# Side-chain preferences of a nanobody against PqqD

The target was coenzyme PQQ synthesis protein D (PqqD) from Bacillota, or possibly one domain of it: MKIKDGFLLKEIEGDCVVIPVGENLVDFNSMIVLNKTGMFLWKELGEDKSEEQLIEAVVNEYEDVDEETARRDVEEFVKILREKDLVV

The starting binder was a 115-residue nanobody: QLQLVESGGGLVQAGGSMRLSCAASRNVADYWMGWHRQAPGKQRELVAKIGPLLMEYADSVKGRFTISRDNTKNTVYLQMNSLKVEDTAVYYCAAEETENSDPYWGQGTQVTVSS

This is the structural model for those sequences.
């Protein structure tokens, strides 16, 4: 899976705002803000990745995160991205 | 069961600011927490919600309201700036175990914005 084209990230004071551009402007009636981990996962999906690759990326990046916590967070993030039609 | 107690509401002049708090009776770090509001004669509407990795705001409040949480206190906050008369409503805290699951609700706190 990979993030769709037509979205920009803008960092604001440690958070990250997802900004739709072009044709995606008409599809969103709300503002989505990512925390640090959400921004990390979004950037990882700049290239095609599986859920298992994302889980491994979280565990490798964050020393204090075990695999079960990483799996739960990645599965929820991917579910949200699919529900909002943000990935291909 | 999970109990939610809102506080911080009251009367404020238009253009003013107010912060609402919602204290949860147990750990809600993995929950979707949110604020909804209901004006007289209207349906309850989502204002903002915060999950483990992201936050979402209604268009009517973007740029003016900020949701945040302190998981060490099991508390979620709504900072409301640049308040307008149309923000007058009862504000309810909600907790969902997963996004869009059947929520737990608080009793509500009244916010009244006067001109």
């Amino acid at each position: 899976m990979k993030i769709k084209d037509g979205f920009l990230l803008k960092e604001i004071e440690g958070d990250c705002v997802v900004i739709p551009v072009g044709e995606n402007l008409v599809d969103f009636n709300s503002m989505i803000v990512l925390n640090k981990t959400g921004m990390f996962l979004w950037k990882e999906l700049g290239e095609d990745k599986s859920e298992e690759q994302l889980i491994e990326a979280v565990v490798n990046e964050y020393e204090d995160v075990d695999e079960e916590t990483a799996r739960r967070d990645v599965e929820e993030f991917v579910k949200i991205l699919r529900e909002k039609d943000l990935v291909v | 069961q999970l109990q939610l107690v809102e506080s911080g509401g009251g009367l404020v002049q238009a253009g003013g600011s107010m912060r609402l708090s919602c204290a949860a009776s147990r750990n809600v770090a993995d929950y979707w927490m949110g604020w909804h509001r209901q004006a007289p004669g209207k349906q309850r509407e989502l204002v903002a919600k915060i999950g483990p990795l992201l936050m979402e705001y209604a268009d009517s409040v973007k740029g003016r309201f900020t949701i945040s949480r302190d998981n060490t206190k099991n508390t979620v906050y709504l900072q409301m700036n640049s308040l307008k008369v149309e923000d007058t409503a009862v504000y309810y805290c909600a907790a969902e175990e997963t996004e869009n699951s059947d929520p737990y609700w608080g009793q509500g706190t009244q916010v009244t914005v006067s001109s």

The site combined a target strand, S30 to L34, and its flanking loops with a helical face bearing D73, E76, F77, I80, E83 and K84. The binder's CDR2 paired with the strand through backbone hydrogen bonds, while CDR1 and CDR3 lay near the helix. Numbering runs sequentially along each chain and follows no antibody scheme.

All structures and outcomes here were computed, and experiments might show something different. Each candidate was compared with the parent sequence, meaning the best design up to that point. Mutations always refer to the binder.

## CDR2 along the target strand

The first candidate carried E56W, replacing a glutamate that lay against target S30, hydrogen-bonded to it and formed a salt bridge with target K84. With this mutation included, the binder was predicted to fall far short of the parent sequence. No reliable pose emerged, so crowding by the large indole ring was only a possible explanation.

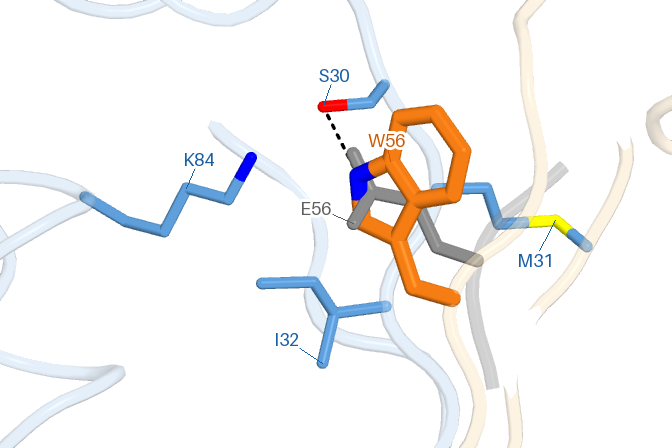
E56W is shown near target S30, M31, I32 and K84, with the old side chain gray, the new one orange and target residues blue. In every panel, a dashed line is a polar contact in that particular model; a bond that most other predictions lack is treated as absent in the text.

L54W enlarged a leucine that rested on target I32, L34 and I80. Bearing tryptophan, the binder had about the same predicted strength, and leucine stayed. The ring kept those contacts and also reached target F77, L81 and K84, suggesting that this largely nonpolar patch had spare room but offered little reward for filling it.

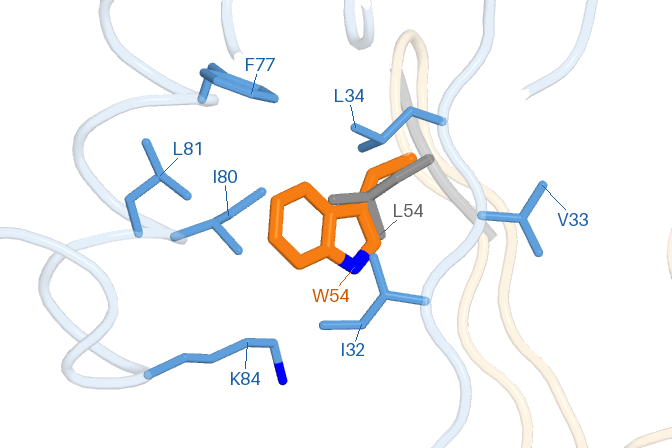
L54W is shown among target I32, L34, F77, I80, L81 and K84.

M55L changed a methionine that touched target V33 and shared a backbone hydrogen bond with it. The model indicated a much weaker interface. It could not place this binder with confidence, but one inference was that branching suited the position poorly, even in a similarly hydrophobic residue.

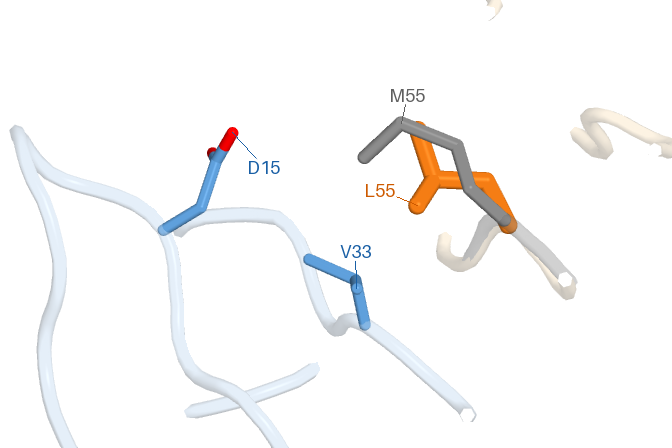
M55L appears beside target D15 and V33.

M55K put lysine in place of the same methionine on target V33. The predicted effect on binding was roughly neutral, and the mutation was not kept. Both the backbone bond and the packing survived, probably because lysine's long, unbranched stem could imitate methionine.

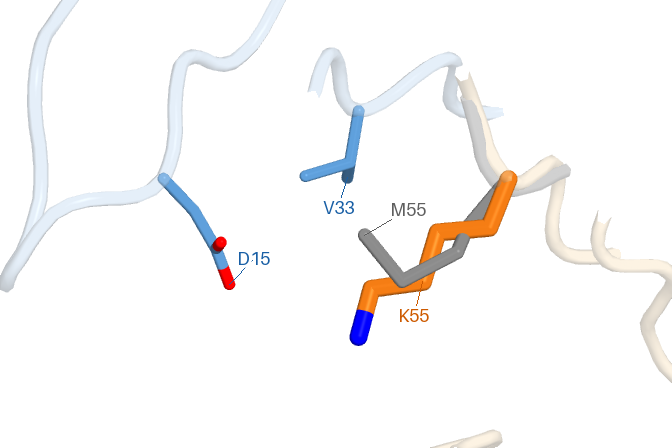
M55K is drawn with target D15 and V33.

L54V shortened the leucine lying against target I32, L34 and I80. With valine present, the binder was expected to track the parent sequence closely, and leucine again stayed. Valine contacted target F77 and I80, apparently exchanging one set of nonpolar contacts for a comparable one.

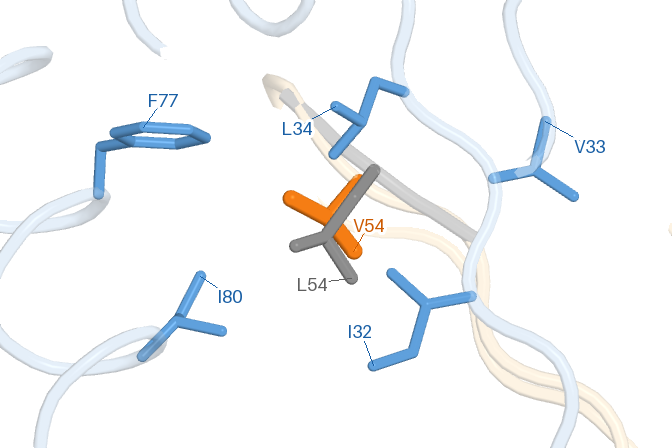
L54V is shown with target I32, L34, F77 and I80.

## The loops facing the helix

D30N removed the charge from a CDR1 aspartate that formed a salt bridge with target R72. Carrying asparagine, the binder had essentially unchanged modelled strength, and D30 was retained. N30 made no stable target contact, while binder D59 gained a backbone hydrogen bond with target N29. The salt bridge may have been dispensable, or its loss offset.

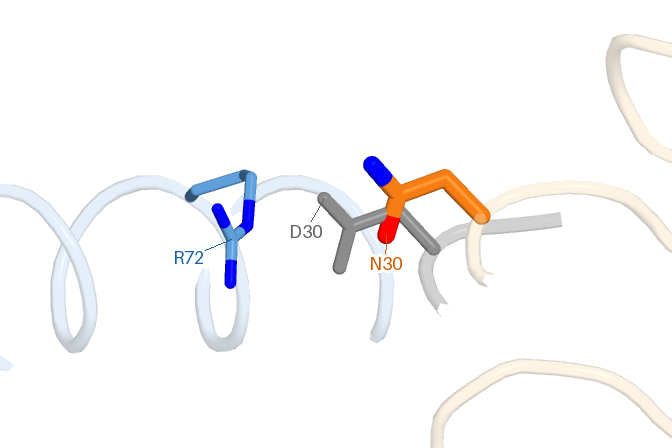
D30N appears next to target R72.

L53R replaced a CDR2 leucine that nestled against target T37, D73 and F77 and bonded, backbone to backbone, with N35. According to the model, the interface weakened. There was no trustworthy pose to inspect, though a long, charged side chain plausibly fitted badly where leucine had met an aromatic ring.

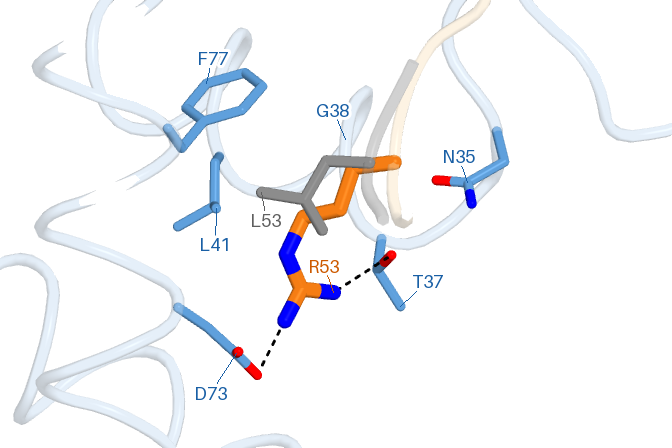
L53R is shown among target N35, T37, G38, L41, D73 and F77.

P52K replaced the neighboring proline, whose backbone hydrogen-bonded to target N35. The computed effect was favorable, and this candidate became the parent sequence. Lysine preserved the bond and added a salt bridge with target D73, which probably outweighed repulsion from the nearby target R72.

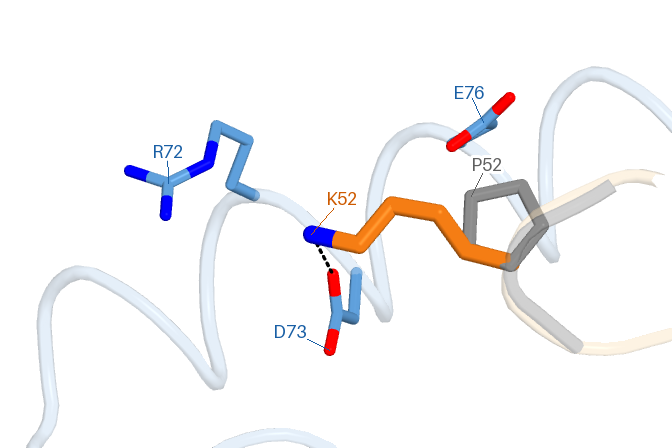
P52K is drawn with target R72, D73 and E76.

N100D placed a negative charge in CDR3, where asparagine had only grazed target E83. With it included, the binder was predicted to match the new parent sequence closely, and N100 stayed. Aspartate formed a salt bridge with target K79 but sat near the like-charged E83, so attraction and repulsion may have cancelled. Added packing of binder W32 on target E76, and of binder L54 on target F77, brought no evident net gain.

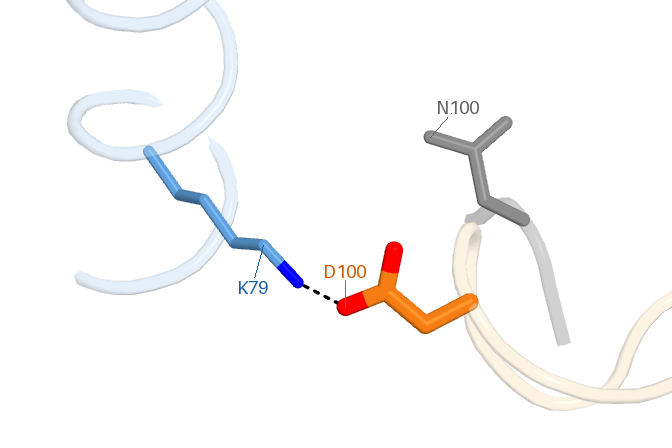
N100D is shown near target K79, with the old binder superimposed on the new pose.

## CDR2 between strand and helix

M55W introduced a bulky ring at the methionine paired with target V33. Bearing it, the binder was predicted to bind less strongly. Tryptophan kept the backbone bond and spread across target D15, V33, L34 and N35. The broader contact did not explain the loss, although a rigid ring may have adapted to the strand less well than a flexible chain.

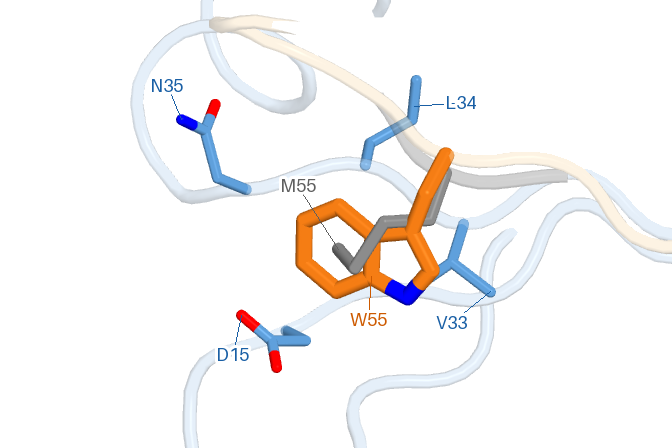
M55W appears with target D15, V33, L34 and N35.

L54Y replaced the leucine that, in this parent sequence, touched target L34 and I80. The model reported a greatly weakened interface. Tyrosine still packed against target I32, L34, I80 and K84. Since tryptophan had been tolerated, albeit in the earlier parent sequence, a polar hydroxyl in nonpolar surroundings was a likelier cause than bulk.

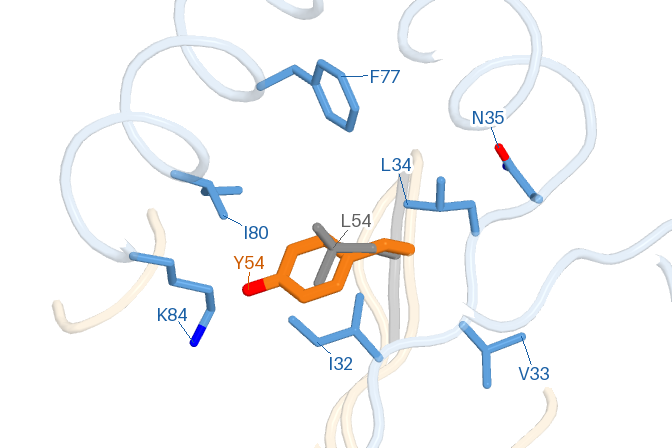
L54Y is shown among target I32, L34, F77, I80 and K84.

M55I substituted isoleucine for the methionine resting on target V33. Its predicted effect on binding was unfavorable. The backbone bond remained but the packing on V33 disappeared, consistent with a need for the unbranched reach shared by methionine and lysine.

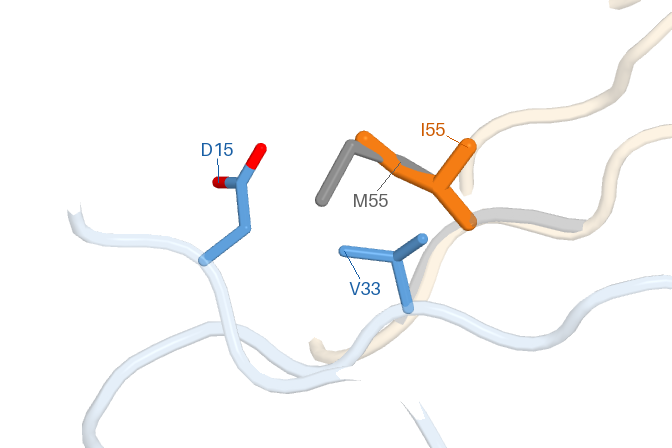
M55I is drawn beside target D15 and V33.

E56G removed the side chain that engaged target S30 and K84. With glycine there, the binder was expected to perform far below the parent sequence. The model settled on no dependable pose. Lost side-chain contact and a looser backbone within the paired strand were both plausible causes.

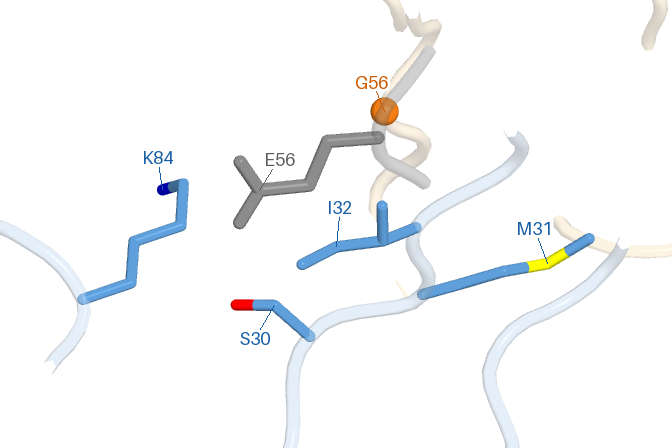
E56G is shown with target S30, M31, I32 and K84.

E56I exchanged that glutamate, with its hydrogen bond to target S30 and salt bridge to K84, for a nonpolar residue. Bearing isoleucine, the binder bound more strongly in the prediction, and E56I joined P52K in the parent sequence. I56 only brushed target S30, M31, I32 and K84, but binder W32, L54 and E99 gained packing on target E76, F77 and I80, respectively. Isoleucine favors strand conformations and may have helped seat CDR2, since its own contacts hardly explained the gain.

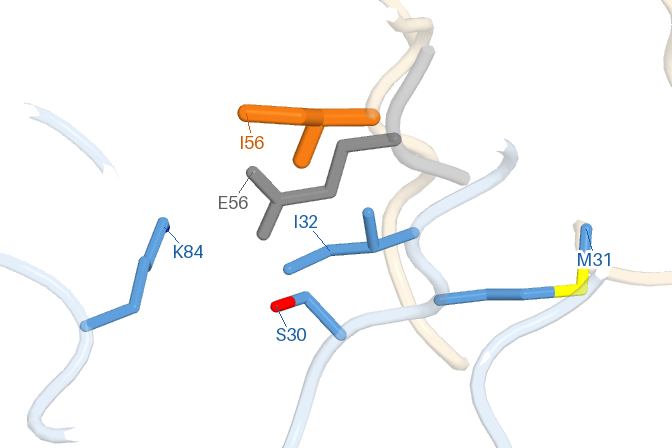
E56I appears near target S30, M31, I32 and K84.

L54N put a polar amide in place of the leucine, which now contacted target L34, F77 and I80. The model found the interface much weaker. Asparagine retained only the contact with L34, supporting the inference from tyrosine that this patch disfavored polar end groups.

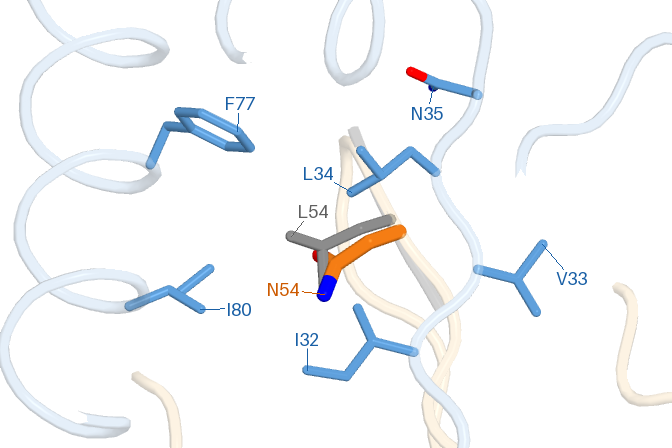
L54N is drawn among target I32, L34, N35, F77 and I80.

I56D restored an acid where isoleucine lightly touched target S30, M31, I32 and K84. The computed effect was strongly unfavorable. Aspartate did form a salt bridge with K84, so that pairing alone was insufficient. Like glycine, aspartate is a poor strand former, which may have mattered more than charge.

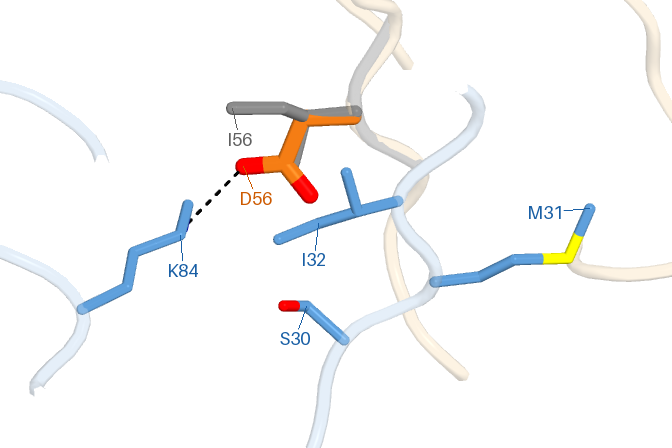
I56D is shown beside target S30, M31, I32 and K84.

L54I moved the branch point of the side chain lying on target L34, F77 and I80. With this mutation, the binder was predicted to stay level with the parent sequence, and leucine was retained. Isoleucine touched the same residues, suggesting that hydrophobic character mattered more here than exact shape.

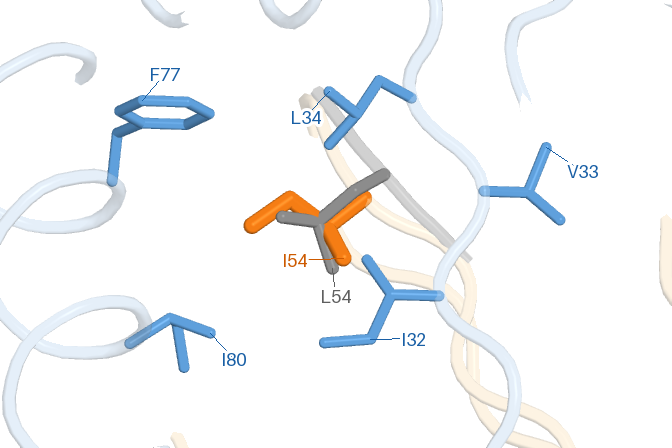
L54I appears with target I32, L34, F77 and I80.

## CDR3 on the helical face

E99Y replaced a glutamate that touched target I80, hydrogen-bonded through its backbone to K79 and lay near the negatively charged E83. Carrying tyrosine, the binder had stronger predicted binding, and the mutation was kept. Y99 packed along target E76, I80 and E83, with a backbone hydrogen bond to E76 and a further hydrogen bond to E83. Relief of charge repulsion and broader packing probably both contributed.

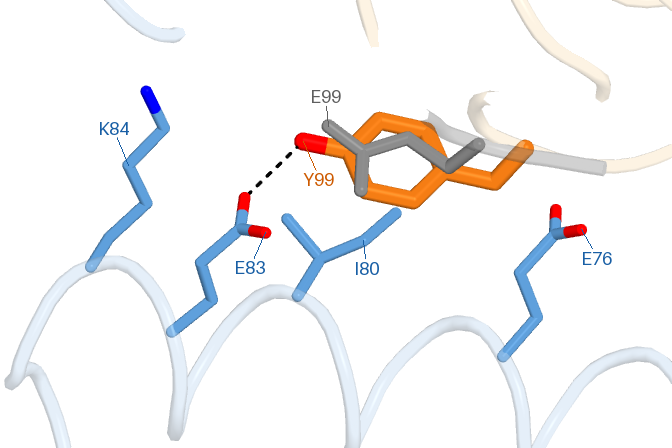
E99Y is drawn with target E76, I80, E83 and K84.

## The whole interface

The best design overall carried P52K/E56I/E99Y and was predicted to bind far better than the starting nanobody, with a confidently modelled interface. Its sequence was: QLQLVESGGGLVQAGGSMRLSCAASRNVADYWMGWHRQAPGKQRELVAKIGKLLMIYADSVKGRFTISRDNTKNTVYLQMNSLKVEDTAVYYCAAEETYNSDPYWGQGTQVTVSS

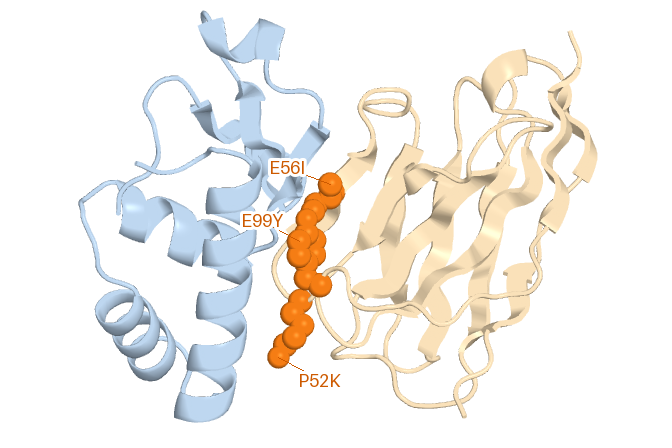
The final complex is shown with the target pale blue, the binder pale orange and the side chains of P52K/E56I/E99Y as orange spheres.

The predictions favored a binder whose backbone at L53, M55 and Y57 paired with target N35, V33 and M31, while binder W32, L53 and L54 covered the helical face around target F77 and I80. Position 53 did better with leucine than arginine. Position 54 accepted hydrophobic residues from valine to tryptophan, but not tyrosine or asparagine. Position 55 preferred a long, unbranched chain, methionine or lysine, over branched or aromatic ones. Position 56 did best with the medium-sized, strand-forming isoleucine, and poorly with glycine, aspartate or bulky tryptophan.

Along the helix, the predictions favored complementing the target's acids, with lysine at binder position 52 facing D73 and tyrosine instead of glutamate at position 99 beside E83. Salt bridges from binder positions 30 and 100 made little computed difference, and extra contact from a larger side chain was no guarantee of better predicted binding.